# Side-chain swaps in an antibody Fv against a Pseudonocardia DUF2795 protein

The starting design is an antibody Fv that sits across a helical, largely acidic face of a DUF2795 domain-containing protein from Pseudonocardia. All structures and effects here are computed from predicted interfaces rather than measured.

Target: MGQDDRPADPDRVPVTRVEVLDFVGDLFGRGPVPRAALLAAARAEDARARLHEVLDAALPDRPLTGLDDLWRHVDVPEDLGAVRGSPSPR

Starting design, numbered sequentially along each chain: VH: QVQLVQSGAEVKKPGSSVKVSCKASGYKFSTRVISWVRQAPGQGLEYLGYIFPYNDYINYNDKFKGRVTITADKSTSTAYMELSSLRSEDTAVYYCARRLGLYAKEVKMVWGQGTMVTVSS VL: DVVMTQSPLSLPVTLGQPASISCRSSQSVVNPLGDTQLYWFQQRPGQSPRRLIYKVSNRYSGVPDRFSGSGSGTDFTLKISRVEAEDVGVYYCMQLLGFILTFGQGTKLEIK

A model of the two together, with the target as the first chain:
């Protein structure tokens, strides 16, 4: 009985734009988004520790005006390409 | 508050095409995948494809490759699905669905109301 | 391609009795973060599909606690502890590995 060796450590899986959008994308529907709202959304949806670290370190202490503003601060790759059916395969 | 409103029912002849629209509201359209699914009368759900308006990436179910075209218009927050070379077995209710994604603890599917497409001679 | 196989396809149940629906995936549905991407949906007659269970065993908000999901590996189960008249409909398992949706065939639950 062998172990199915999925990613052993979520902290080794890079955060991507697809992952960030998954947790916070809806917030950008109307107007600027406060830092606190982004962090609260990640907590409410039980985001992994690595995502919290990335957001906490990168987000400015002011509302973000849109996705372009978000990406100026959150410097992560667009997608891993390893997830089946990912919108940005390699 | 998120809504997907689809275009109305259509009656089509075999060999023609149909284009169903799906207008999204209540969220940032570009941030979520829109998937297309159909259900023939008395049958199960069948995946057609999706579009991610964020980067315009598209996936099609190979069963429909060559007959399905999926597009999105970010300026009107509207996704489209076109099925060509219609056959009687394409008679179904066609749904668009918005998905939350892969990683959040809660997958919140929001479905359109469905569009009945009837293919008859 | 992942194939999802449900059994039974038809499930007549007496009101108040338990119901059990099986779903098997042809391959692993675990994402790179270790989450098992197996979901259950209910479709009542004449309605769009409605969410029930996410990630094997977690009930969506508003889903009665008589619904429960379980499973490991490639074998998963949806249980209804006591079937009520409102539970009539078709139940689908679905995998969500990436953005491609793969559905089981559906299990039609009926009151006999």

The heavy-chain CDR-H3 backbone, from G101 to A104, hydrogen-bonds to target D22, while heavy-chain R32 forms salt bridges with target D22 and D26. Heavy-chain T31 and Y54 both lie against target L21. Light-chain L33 rests on target V13 and R48, and light-chain F99 on target V18.

## Step 1. Heavy-chain 52

The swap is F to R at position 52, where the ring grazes target V18 and L21. The result is a predicted loss. Arginine forms salt bridges with target E78 and D79, but the pose shifts and heavy-chain A104 loses its backbone hydrogen bond to target D22. The new charge pairs apparently fail to repay that disturbance.

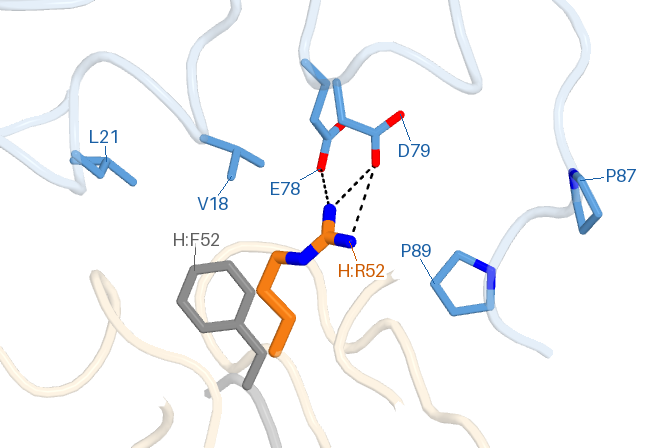
Heavy-chain F (gray) to R (orange) at position 52, with target V18, L21, E78 and D79 in blue. Throughout, dashed lines are the polar contacts of just the one model drawn; some don't hold up in repeat predictions, and the text doesn't count them.

## Step 2. Heavy-chain 52

The same lightly touching ring is swapped F to L at position 52. This is expected to reduce affinity. Leucine makes no lasting target contact, which suggests that hydrophobicity alone cannot replace the reach and flat shape of a ring.

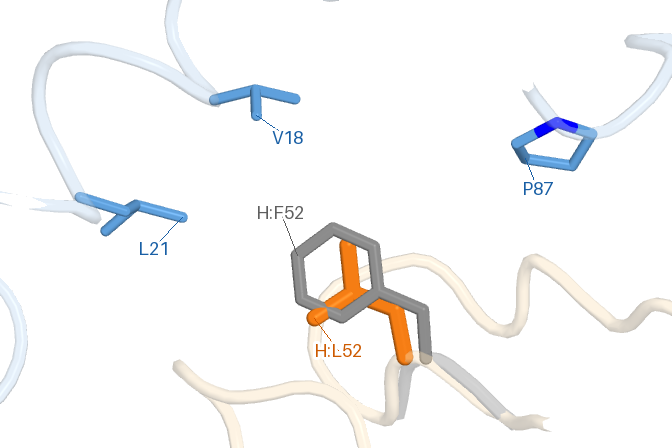
Heavy-chain F to L at position 52, with target V18, L21 and P87.

## Step 3. Heavy-chain 32 and light-chain 33

Heavy-chain R to V at position 32 comes with light-chain L to W at position 33. The arginine pairs with target D22 and D26, and the leucine touches target V13 and R48. Together they give a predicted loss. Tryptophan keeps the leucine's partners and adds target E19, while valine only brushes D26. The missing salt bridges are a likely cause, though neither swap is tested alone.

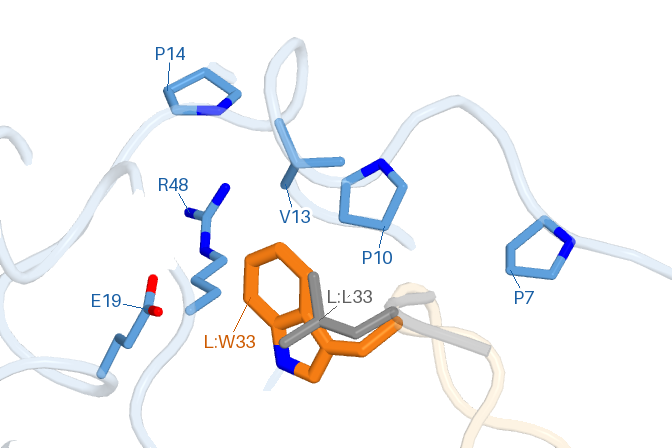
Light-chain L to W at position 33, with target V13, E19 and R48.

## Step 4. Heavy-chain 31 and 105

The swaps are T to D at position 31 and K to Y at position 105. Threonine lies against target L21, G25 and L67, and lysine against target D46. A large predicted loss follows, with no reliable placement of the Fv. Adding an acid and removing a base could each hurt on this acidic surface.

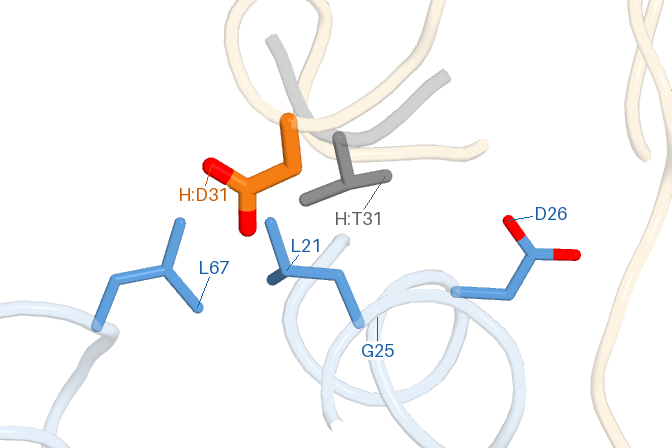
Heavy-chain T to D at position 31, laid onto the earlier pose, with target L21, G25, D26 and L67.

## Step 5. Heavy-chain 28, light-chain 30 and 99

This step combines heavy-chain K to D at position 28 with light-chain V to E at position 30 and F to Y at position 99. Lysine touches target F28 and G29, valine has no regular partner, and phenylalanine rests on target V18. The set is expected to reduce affinity. Aspartate keeps only target F28, glutamate skims target P7, and tyrosine hardly reaches V18. Looser packing and added negative charge may both contribute.

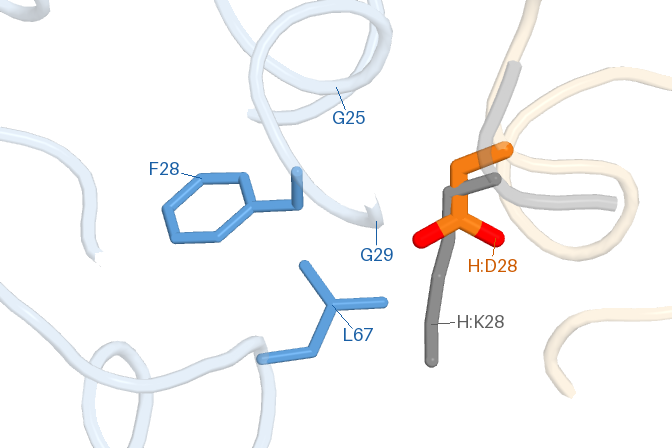
Heavy-chain K to D at position 28, with target F28 and G29.

## Step 6. Heavy-chain 57

Y to F at position 57 removes the hydroxyl from a ring lying on target P87. Predicted affinity is essentially unchanged, and the swap is not kept. Phenylalanine contacts target V83 instead, so the hydroxyl seems to matter little.

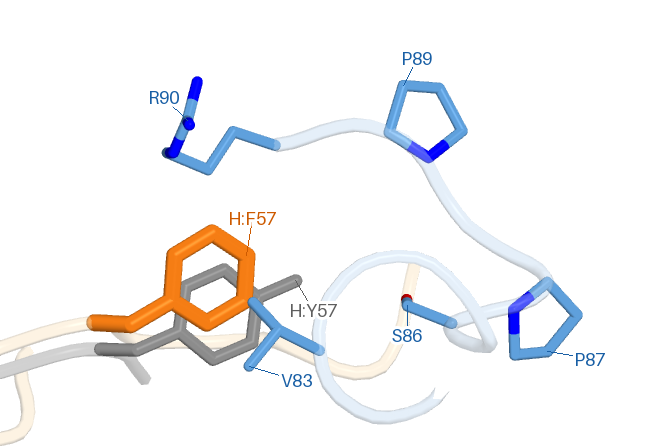
Heavy-chain Y to F at position 57, with target V83 and P87.

## Step 7. Heavy-chain 55

N to S at position 55 replaces an amide that hydrogen-bonds to target E78. The outcome is a predicted loss. Serine scarcely meets E78 and the pose shifts, probably because the shorter side chain cannot span the gap.

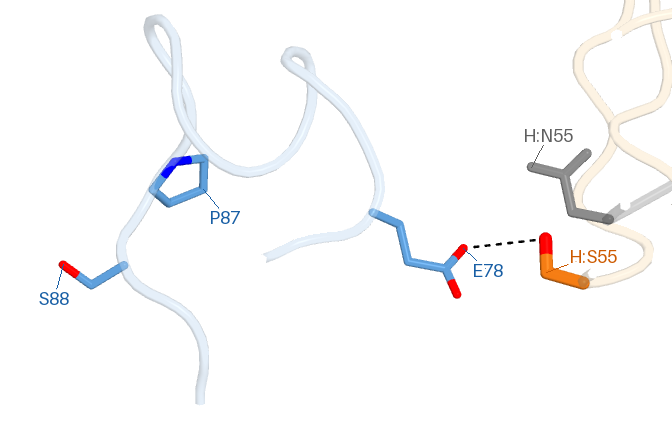
Heavy-chain N to S at position 55, with target E78, P87 and S88.

## Step 8. Heavy-chain 54 and light-chain 30

Heavy-chain Y to F at position 54 is paired with light-chain V to D at position 30. Tyrosine hydrogen-bonds to target R17 and W71 and nestles among L21, W71 and E78, while valine has no stable contact. The pair is expected to reduce affinity. Phenylalanine preserves the packing without the hydrogen bonds, and aspartate brushes target P7. Either the missing hydroxyl or the extra acid could be responsible.

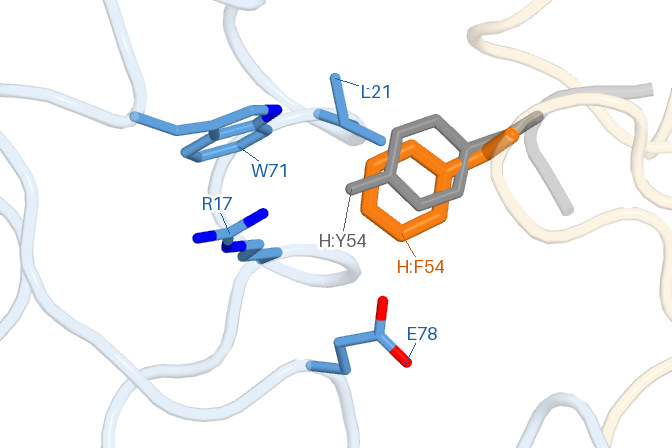
Heavy-chain Y to F at position 54, with target R17, L21, W71 and E78.

## Step 9. Light-chain 99

F to V at position 99 replaces the ring resting on target V18. This brings a predicted loss. Valine touches target V83 instead, as does heavy-chain Y50. Covering the hydrophobic V18 appears to be worth more than these new contacts.

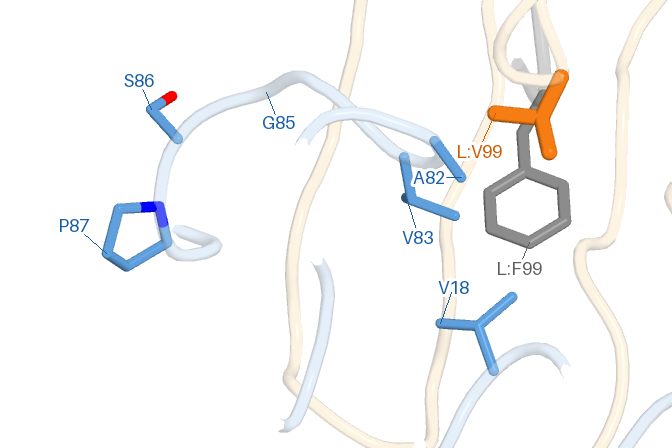
Light-chain F to V at position 99, with target V18 and V83.

## Step 10. Heavy-chain 50 and 54, light-chain 34

The heavy-chain swaps are Y to R at position 50 and Y to L at position 54, alongside light-chain G to R at position 34. Y50 grazes target G85, Y54 hydrogen-bonds to target R17 and W71, and the glycine has no consistent partner. The predicted loss is large, and the complex has no dependable pose. Losing the ring and hydroxyl of Y54 is one plausible cause, but the arginines cannot be excluded.

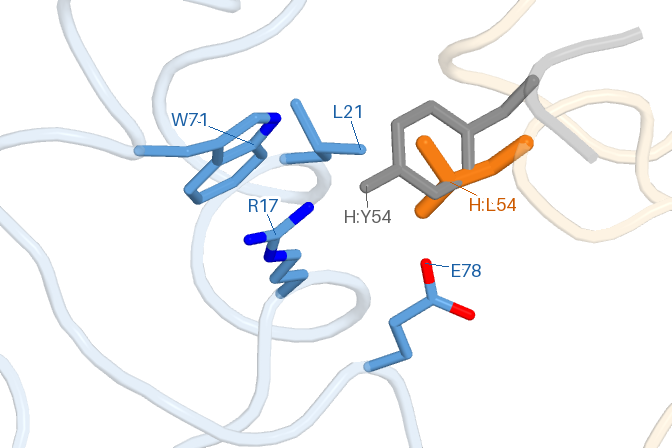
Heavy-chain Y to L at position 54, with target R17, L21, W71 and E78.

## Step 11. Heavy-chain 54 and 104, light-chain 33

Heavy-chain Y to S at position 54 and A to D at position 104 join light-chain L to T at position 33. The old residues' target partners include W71, F23 and V13, respectively. These swaps are expected to reduce affinity greatly, and no trustworthy pose emerges. All give up hydrophobic surface, and the aspartate may also repel nearby target D22.

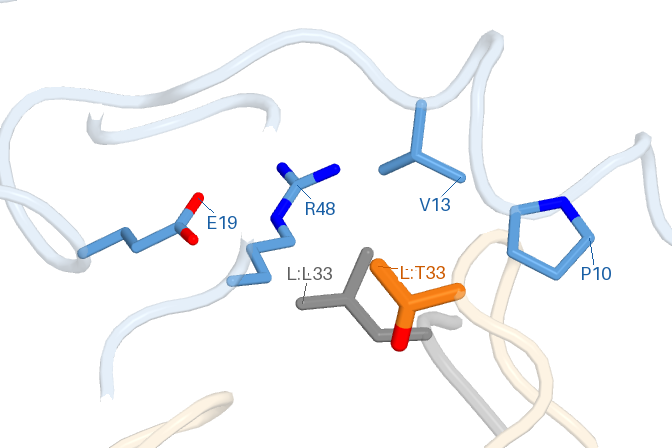
Light-chain L to T at position 33, with target V13, E19 and R48.

## Step 12. Heavy-chain 31

T to Q at position 31 lengthens the side chain facing target L21, G25 and L67. This single swap gives a large predicted loss and leaves the pose uncertain. A long, polar amide probably fits poorly where the loop runs so close to a nonpolar patch.

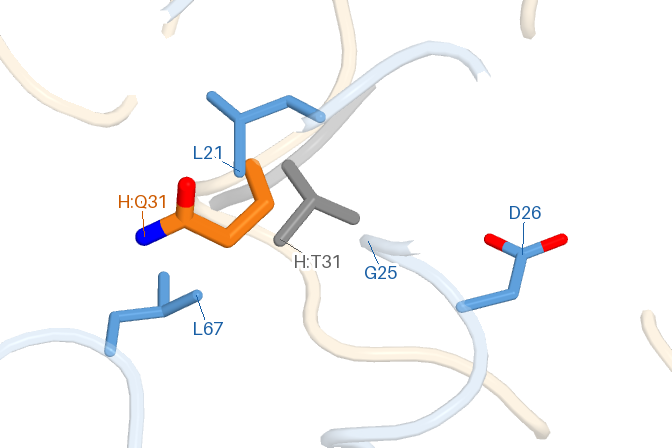
Heavy-chain T to Q at position 31, laid onto the earlier pose, with target L21, G25 and L67.

## Step 13. Heavy-chain 104 and light-chain 98

Heavy-chain A to I at position 104 accompanies light-chain G to L at position 98. Alanine touches target F23 and bonds through its backbone to D22, while glycine skims target V83 and R84. With this predicted loss, the starting design remains the running best. Isoleucine contacts target D22, F23 and E45 but lacks the hydrogen bond, and leucine meets target A82. Bulk at either site may unseat the Fv, since heavy-chain T31 also leaves target L67.

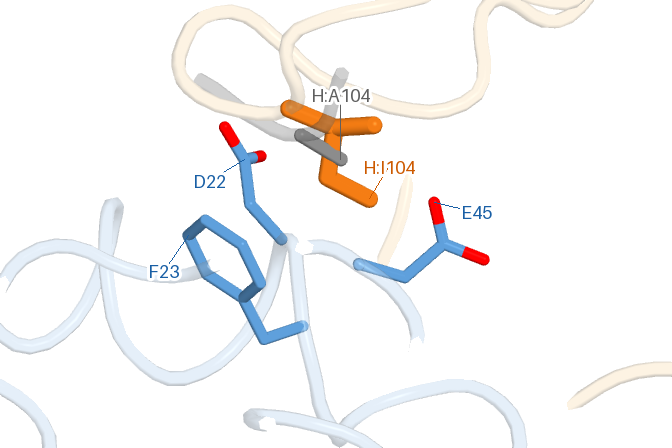
Heavy-chain A to I at position 104, with target D22, F23 and E45.

## Step 14. Heavy-chain 102

L to G at position 102 removes the side chain from a residue that engages target D22 through its backbone. The swap is expected to enhance affinity, and this design becomes the running best. The hydrogen bond survives, and heavy-chain L100 now settles against target V18, L21 and D22. Glycine likely lets the loop fit the helix more closely.

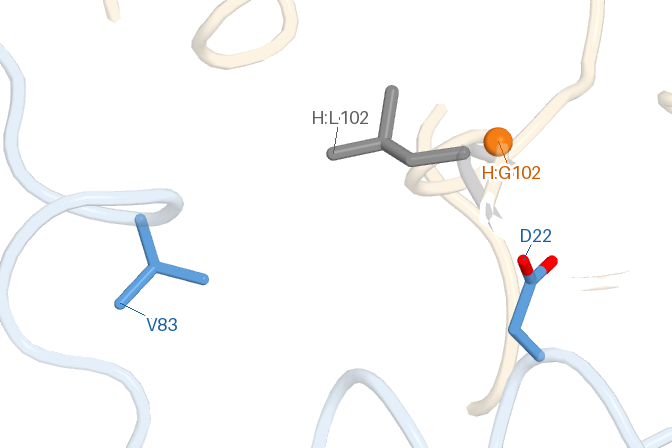
Heavy-chain L to G at position 102, with target D22 and V83.

## Step 15. Heavy-chain 106 and light-chain 99

The swaps are heavy-chain E to Y at position 106 and light-chain F to S at position 99. In the running best, the glutamate's backbone bonds to target E45, and phenylalanine covers target V18, A82 and V83. A predicted loss results. Tyrosine keeps the backbone bond, but serine finds no partner, and heavy-chain L100 leaves target V18 and L21. Given step 9, the missing ring is the likelier cause.

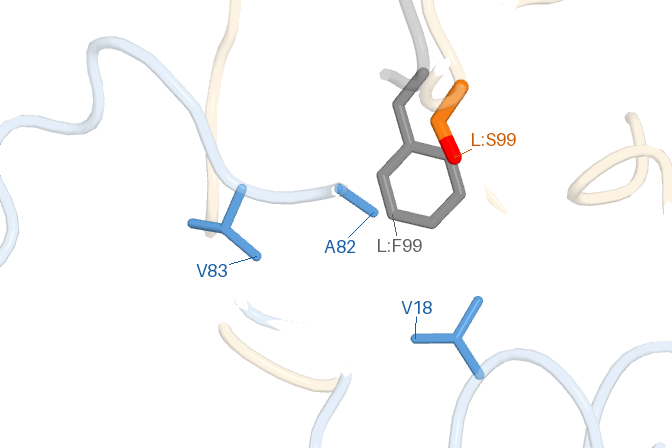
Light-chain F to S at position 99, with target V18, A82 and V83.

## Step 16. Heavy-chain 104

A to G at position 104 trims a residue that now touches target D22, F23 and E45 and still bonds to D22. This is expected to reduce affinity sharply, with no reliable pose to inspect. Beside heavy-chain G101 and G102, another glycine may make the loop too mobile for this design's other contacts to hold.

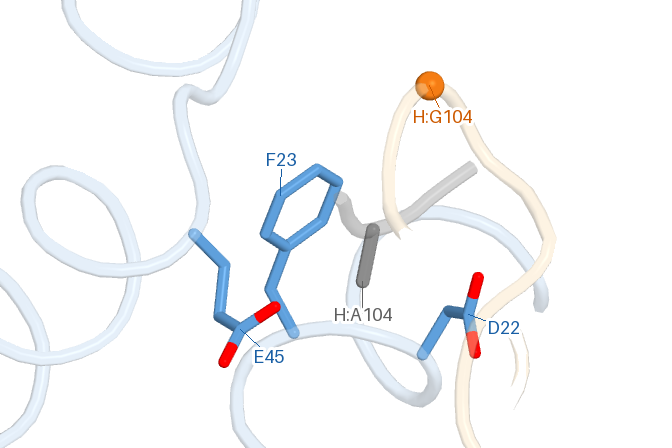
Heavy-chain A to G at position 104, laid onto the earlier pose, with target D22, F23 and E45.

## Step 17. Heavy-chain 28, 31 and 104

K to F at position 28, T to V at position 31 and A to G at position 104 are made together. Lysine touches target F28 and L67, threonine target L21, G25 and L67, and alanine target D22, F23 and E45. The combination is a predicted gain, and all three swaps enter the running best.

In a shifted pose, phenylalanine lies on target F28, G29 and L67 and makes a backbone hydrogen bond to D26. Valine keeps target L21 and G25, while glycine only grazes D22 and F23. Heavy-chain R32 moves its hydrogen bond from the backbone of target D22 to that of L21, and heavy-chain Y54 loses its bond to target R17. More hydrophobic packing from CDR-H1 may make the glycine tolerable, though the shares of positions 28 and 31 cannot be separated.

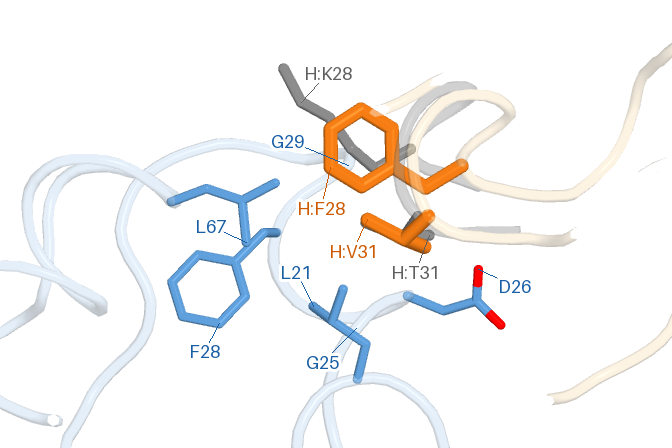
Heavy-chain K to F at position 28 and T to V at position 31, with target L21, G25, D26, F28, G29 and L67.

## Step 18. Heavy-chain 52 and 57

The swaps are F to Y at position 52 and Y to K at position 57. Phenylalanine currently rests on target V18 and L80, and tyrosine on target L80 and G81. The pair is expected to enhance affinity and is carried forward. The new tyrosine only brushes target V18 and L21, and lysine just reaches target D79. Heavy-chain Y54 regains packing on L21, and light-chain P32 meets L80 as other contacts there lapse. These contacts do not clearly explain the gain, although a positive charge near the acidic loop may help.

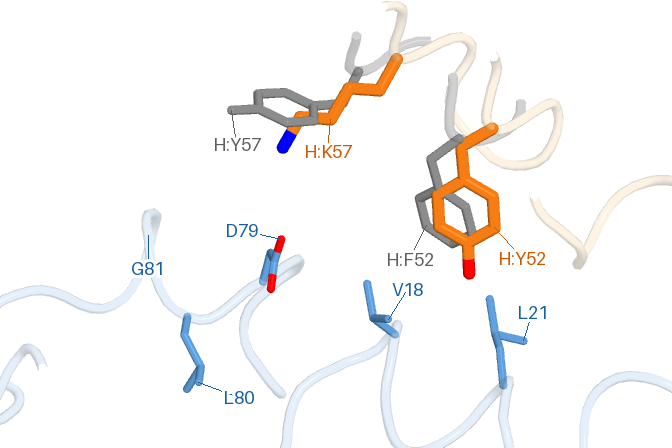
Heavy-chain F to Y at position 52 and Y to K at position 57, with target V18, L21, D79 and L80.

## The resulting design

The overall best is the design from step 18: VH: QVQLVQSGAEVKKPGSSVKVSCKASGYFFSVRVISWVRQAPGQGLEYLGYIYPYNDKINYNDKFKGRVTITADKSTSTAYMELSSLRSEDTAVYYCARRLGGYGKEVKMVWGQGTMVTVSS VL: DVVMTQSPLSLPVTLGQPASISCRSSQSVVNPLGDTQLYWFQQRPGQSPRRLIYKVSNRYSGVPDRFSGSGSGTDFTLKISRVEAEDVGVYYCMQLLGFILTFGQGTKLEIK

It shows a large predicted gain over the start, with a confidently modelled interface. Its new residues are heavy-chain F28, V31, Y52, K57, G102 and G104.

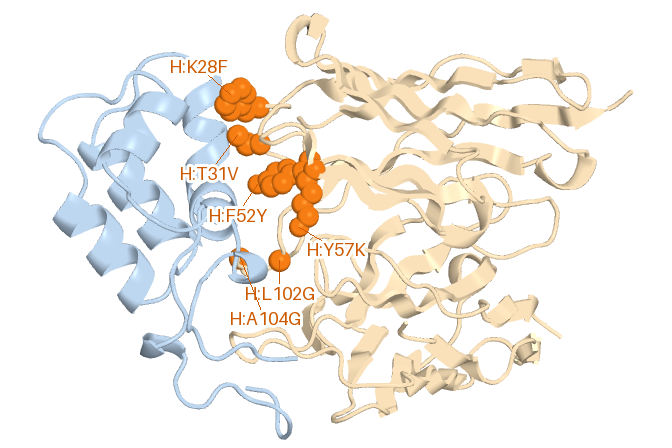
The whole final complex, with the target pale blue, the binder pale orange and side chains that differ from the start as orange spheres.

## What this target wants from a binder

The predictions favor a heavy-chain backbone at positions 101 to 103 that hydrogen-bonds to target D22, with glycine at 102. Basic side chains suit the surrounding acids: heavy-chain R32, K105 and K108 end up paired with target D26, D46 and E45, respectively.

For the nonpolar patches, they favor heavy-chain phenylalanine at 28 together with a compact, branched residue at 31, an aromatic ring at 52, and light-chain F99 over target V18. Heavy-chain Y54 offers target W71 both packing and a hydrogen bond, and heavy-chain N55 has the reach to bond to target E78.

The predictions disfavor a long polar residue at heavy-chain 31 and smaller side chains at heavy-chain 55 or light-chain 99. Every design that adds an acid or replaces heavy-chain R32 or Y54 also shows a predicted loss, though always with other swaps present. Heavy-chain 104 seems best kept small, with glycine favored only in company with the hydrophobic swaps at 28 and 31.